# Mutating a minibinder against a bacterial RidA family protein

The target was a bacterial RidA family protein: MEFKRENIHGGAAYEDFAGYARIAIAGPFAYVSGTTAVTPEGTVYGEGDAYAQAKYIFDKLVGLLKKNGYTCEEVVKVNIWTTDVSKNNDITKAYSEYFKEYRPACTWIGVASLNRPTQLVEIEMQAIKGAKIS

The starting design was an 85-residue helical minibinder: SIFERFTPAKQKRLLAAVARRSKSGNPQQAFQIAQALLNAFRAAASGKLSPEFRRFVGAEFRADPARYREVERLLEREGRRILRE

The site comprised a helical patch of the target (A13, Y14, F17), a loop from V38 to E47, and another from N115 to T118. The binder's first helix faced F17, its second reached across all three regions, and its third lay against the two loops.

All structures and binding outcomes here were predicted, with no experimental measurements behind them. Each step was compared with the working design, the best one up to that point. Mutations always refer to the binder.

## Step 1. A16S

With A16S, recognition of the target was predicted to continue unaltered. Serine rested against the target's F17 as alanine had, suggesting that this first-helix position accepted either small side chain. The mutation was not kept.

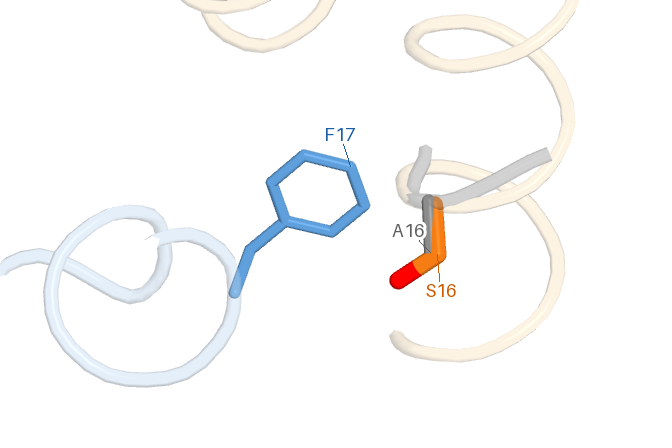
A16S beside F17, with the old side chain in gray, the new one in orange and target residues in blue. Throughout, dashed lines are the polar contacts of just the one model drawn; the text goes by what most predictions agree on, which may be fewer bonds.

## Step 2. A36L

For A36L, predicted binding moved neither up nor down. Leucine, in the second helix, lay against the target's G42 and T43, but alanine's backbone hydrogen bond to E41 disappeared, as did the bond from binder Q32 to target R116. Gains and losses may have cancelled, and alanine stayed.

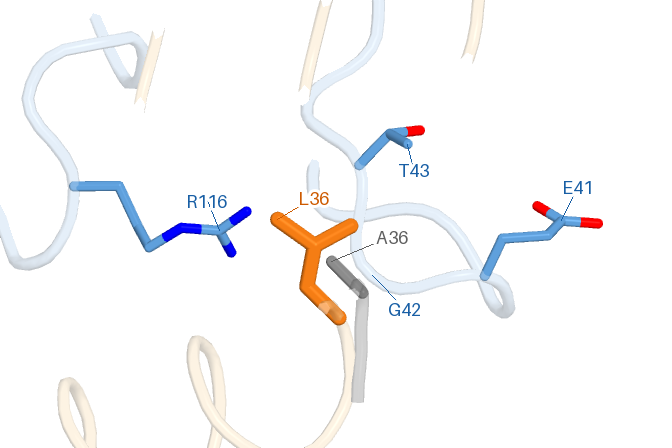
A36L with target residues E41, G42, T43 and R116.

## Step 3. Q32H

Q32H was a predicted setback. Glutamine, in the second helix, had touched the target's V38 and hydrogen-bonded to R116. The histidine variant could not be placed reliably, so its contacts offered no explanation.

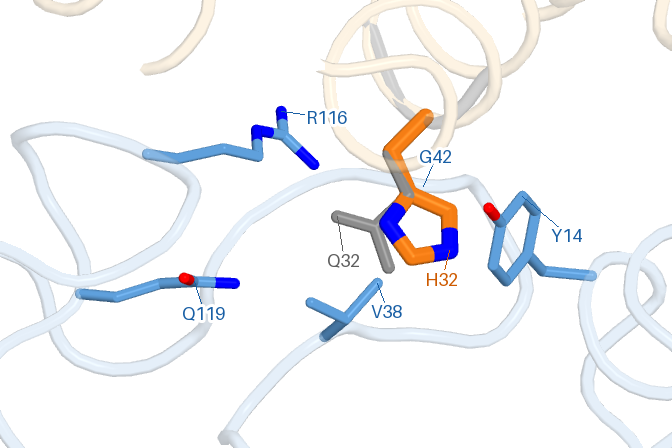
Q32H with target residues Y14, V38, G42, R116 and Q119.

## Step 4. P27G, Q32I and E60D

P27G, Q32I and E60D together likely made a looser binder. Isoleucine still touched the target's R116 but lost glutamine's hydrogen bond to it and the contact with V38. D60 preserved glutamate's bonds to R116 and T118, while position 27 remained marginal. The lost polar contact at 32 was a plausible cause, although glycine could also have loosened the start of the second helix.

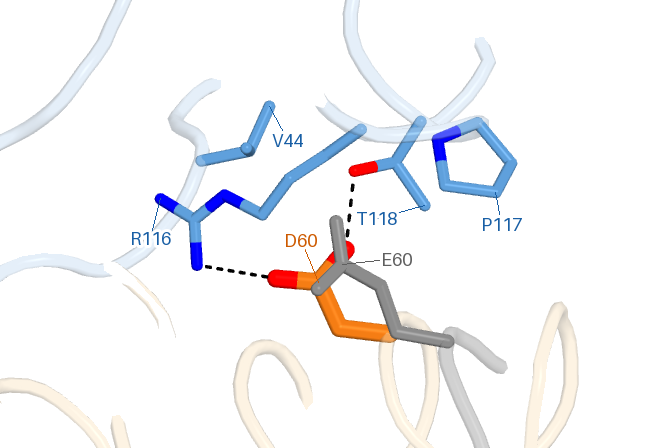
E60D with target residues V44, R116, P117 and T118.

## Step 5. Q29D

Q29D appeared to compromise predicted binding severely. Glutamine, early in the second helix, had hydrogen-bonded to the backbone of the target's N115. Aspartate is shorter and cannot donate a side-chain hydrogen bond, which may have mattered, but no dependable model of the complex emerged.

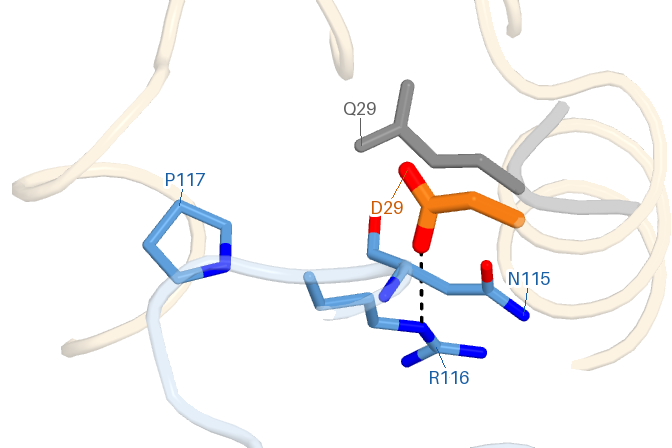
Q29D with target residues N115, R116 and P117.

## Step 6. I33F

The I33F variant was expected to bind about as strongly as the working design. Isoleucine had leaned against the target's R116, whereas phenylalanine only grazed it, so this second-helix contact seemed to contribute little. The starting design remained in place.

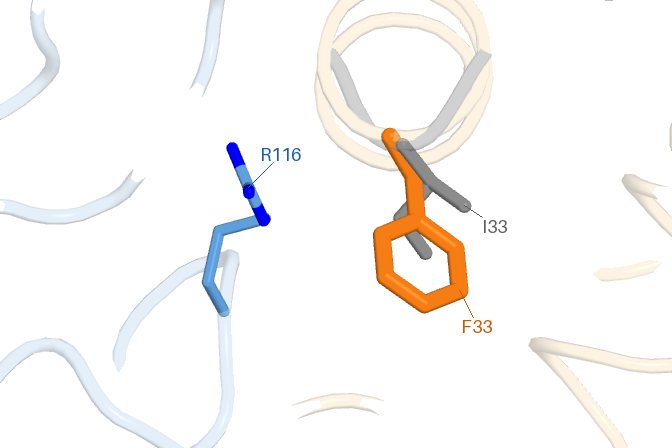
I33F beside the target's R116.

## Step 7. I33K, N39I and F56Y

With I33K, N39I and F56Y, modelled recognition deteriorated. Lysine put a positive charge near the target's R116, isoleucine removed the amide that had bonded to the E41 backbone, and tyrosine enlarged a ring lying against T43, V44 and T118. The binder's placement became uncertain, and no single mutation could be blamed.

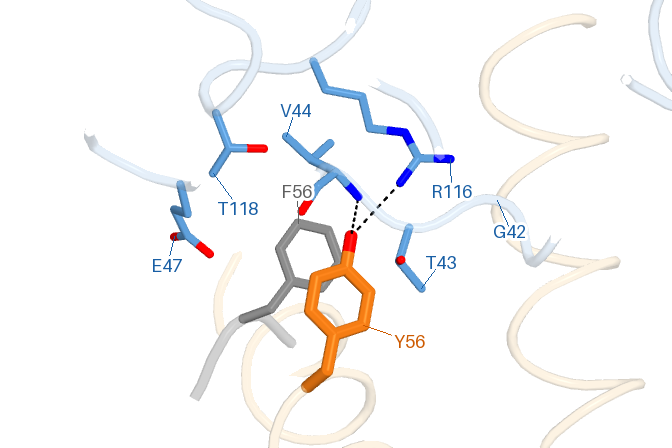
F56Y with target residues G42, T43, V44, E47, R116 and T118.

## Step 8. N26D, Q28R and A63R

For N26D, Q28R and A63R, predicted binding went down. Binder N26 and Q28 had both hydrogen-bonded to the target's N115, and neither replacement did. R28 also lost the backbone hydrogen bond with Y14, while R63 touched P117 as alanine had. The pattern suggested that neutral amides suited N115, without isolating either position.

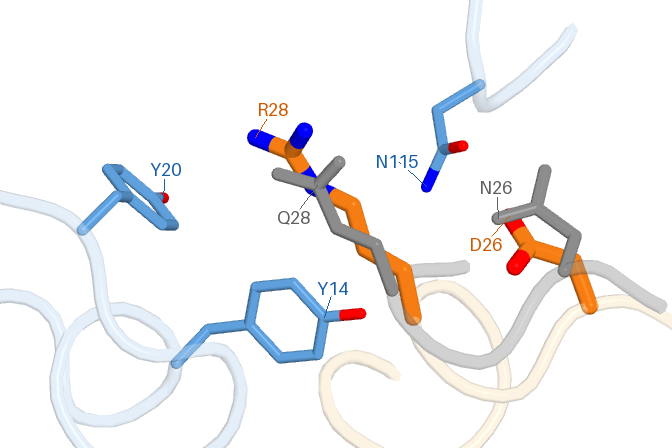
Q28R and N26D with target residues Y14, Y20 and N115.

## Step 9. A36E

A36E was a neutral change in the predictions. Glutamate kept the backbone bond with the target's E41 and added a hydrogen bond to T43 and a salt bridge to R116. However, binder Q35 lost contact with E41 and G42, and F53 with T43, perhaps offsetting the gain. The mutation was not adopted.

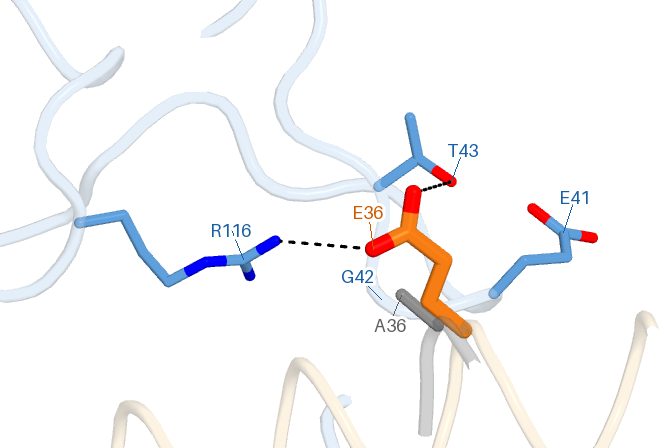
A36E with target residues E41, G42, T43 and R116.

## Step 10. Q32E

Q32E likely made a tighter binder. Glutamate kept glutamine's contact with the target's V38 and turned the hydrogen bond with R116 into a salt bridge. Adding a complementary charge with almost no change in shape probably explained the gain, which came despite losing the salt bridge from binder K12 to target D16. This became the working design.

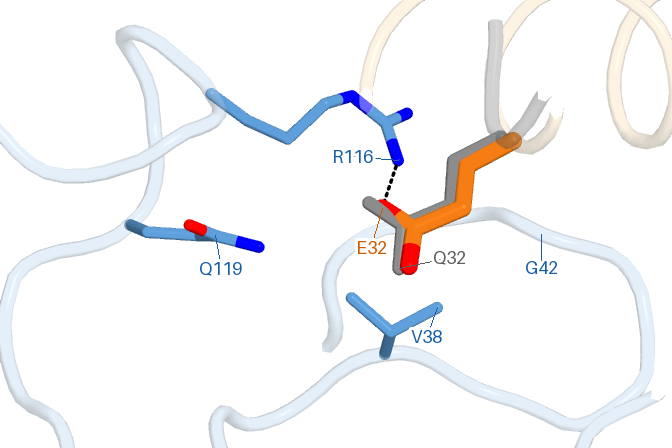
Q32E with target residues V38, G42, R116 and Q119.

## Step 11. N26D, E52W and F53Y

N26D, E52W and F53Y appeared to weaken predicted binding greatly. Position 26 only brushed the target's N115, before and after. In the third helix, W52 made a glancing contact with T43, and Y53 rested on it as phenylalanine had. These small differences did not explain so large a drop.

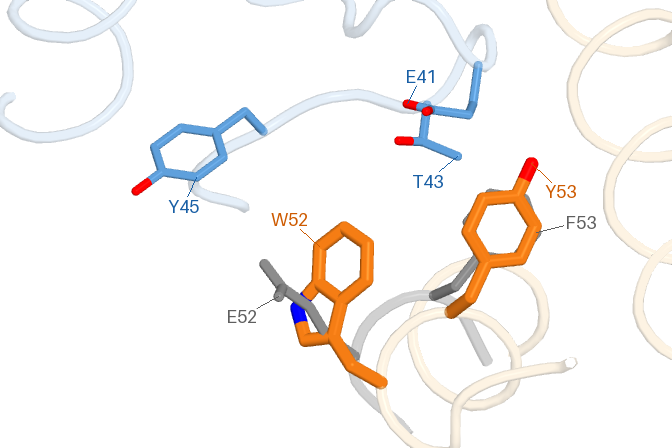
F53Y and E52W with target residues E41, T43 and Y45.

## Step 12. E32Y

The E32Y variant was predicted to bind far less strongly than the working design. Tyrosine touched the target's Y14, V38 and R116, but the salt bridge was gone, and binder A36 lost its hold on E41 and G42. Extra surface contact apparently could not replace the charge, and the ring may have displaced the neighbouring turn of helix.

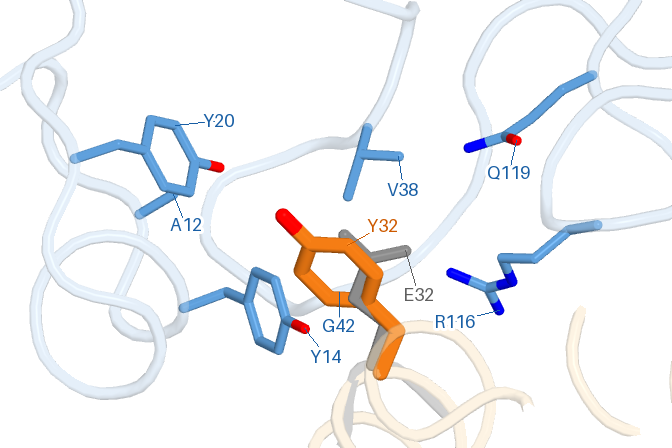
E32Y with target residues A12, Y14, Y20, V38, G42, R116 and Q119.

## Step 13. F56Q

With F56Q, modelled recognition improved. Phenylalanine, in the third helix, had lain against the target's T43 and V44. Glutamine gave up V44 but both touched T43 and hydrogen-bonded to it, suggesting that this polar loop residue was better served by an amide than a ring. F56Q joined Q32E in the working design.

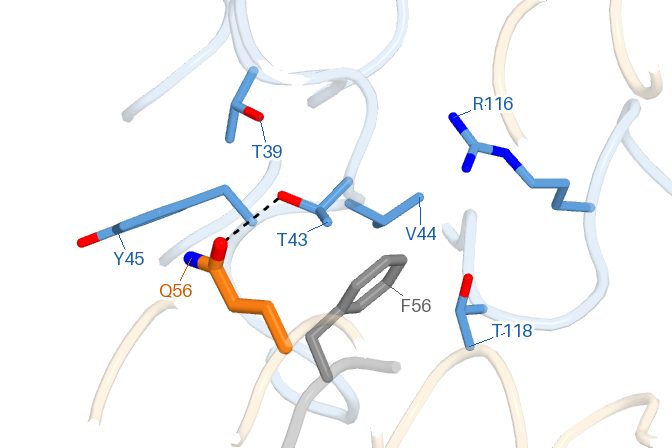
F56Q with target residues T39, T43, V44, Y45, R116 and T118.

## Step 14. Q35L, V57L and E60D

For Q35L, V57L and E60D, predicted binding went up, and all three were carried forward. L35 stayed against the target's E41 and G42 but lost glutamine's bond to the P40 backbone. L57, like valine, only skimmed T43. D60 kept the hydrogen bonds to T118 and the V44 backbone and formed a salt bridge with R116, which E60 had lacked in the preceding working design.

That bridge may have helped, but E60D had also been part of the losing combination in step 4 and was never tested alone.

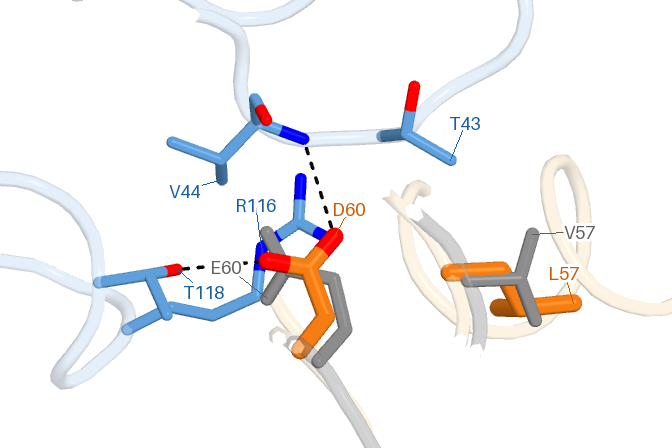
E60D and V57L with target residues T43, V44, R116 and T118.

## Step 15. R20F, Q28M and D60E

R20F, Q28M and D60E were a large predicted setback. F20 touched the target's F17 as arginine had. M28 stayed against Y14 but could not keep glutamine's hydrogen bond to N115, and E60 retained the R116 salt bridge but lost the bond to T118. Both lost bonds may have contributed, though neither accounted clearly for the size of the fall.

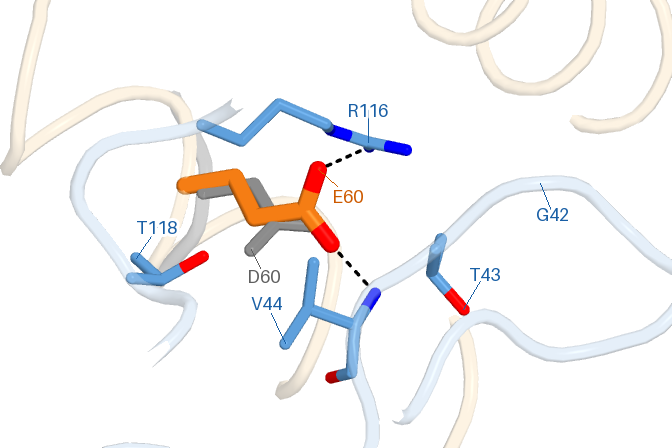
D60E with target residues G42, T43, V44, R116 and T118.

## Step 16. Q28M, A36G and L57M

Q28M, A36G and L57M likely loosened binding. M28 again gave up the hydrogen bond to the target's N115. G36 drew away from E41 and G42, losing its backbone bond, while M57 made firmer contact with T43. Every combination that replaced Q28 fared worse, but here glycine's poor helix-forming tendency was another possible cause.

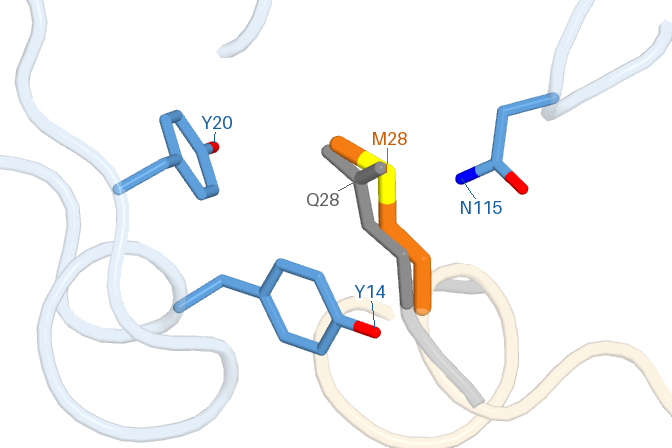
Q28M with target residues Y14, Y20 and N115.

## Step 17. D60L

D60L appeared to compromise predicted binding. Aspartate had linked both target loops, bonding to the V44 backbone, R116 and T118. Leucine could form none of these bonds and only grazed T43 and R116, and binder Y68 also lost its bond to R116. This third-helix position seemed to need a polar, probably acidic, group.

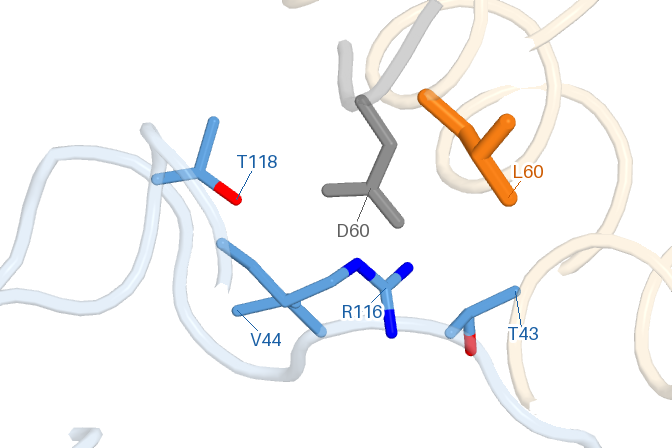
D60L with target residues T43, V44, R116 and T118.

## What this target wants

The best design came from step 14 and carried Q32E, Q35L, F56Q, V57L and E60D. It was predicted to bind far better than the start, with a confidently modelled interface.

Its sequence was: SIFERFTPAKQKRLLAAVARRSKSGNPQQAFEIALALLNAFRAAASGKLSPEFRRQLGADFRADPARYREVERLLEREGRRILRE

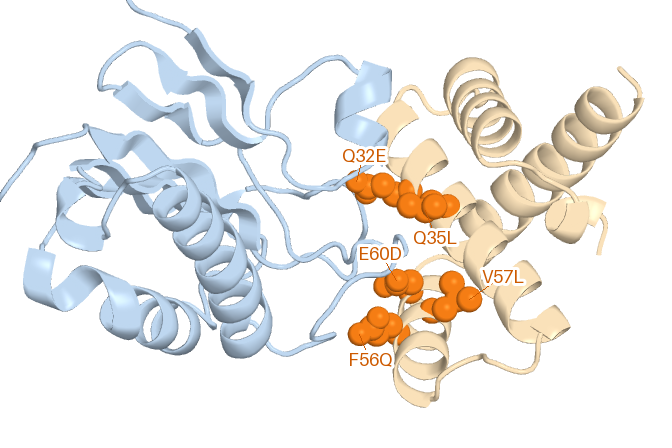
The final complex, with the target in pale blue, the binder in pale orange and side chains that differ from the start as orange spheres.

The predictions favored acidic side chains around the target's R116: glutamate at binder position 32 and an acid at 60, where the best design had aspartate. Placement mattered, since an acid at 36 brought no gain and one at 29 was strongly disfavored.

They also favored neutral amides: Q56 against the target's T43, Q29 against the N115 backbone and, less certainly, Q28 beside Y14 and N115. Binder F31, never varied, covered the target's A13, Y14 and F17, while L35, A36 and N39 lined the loop at E41 and G42. Positions 16, 33 and 36 tolerated the single substitutions tried.

The changes to avoid, according to the predictions, were rings at 32, aspartate at 29 and leucine at 60, with weaker evidence against giving up the amides that face N115.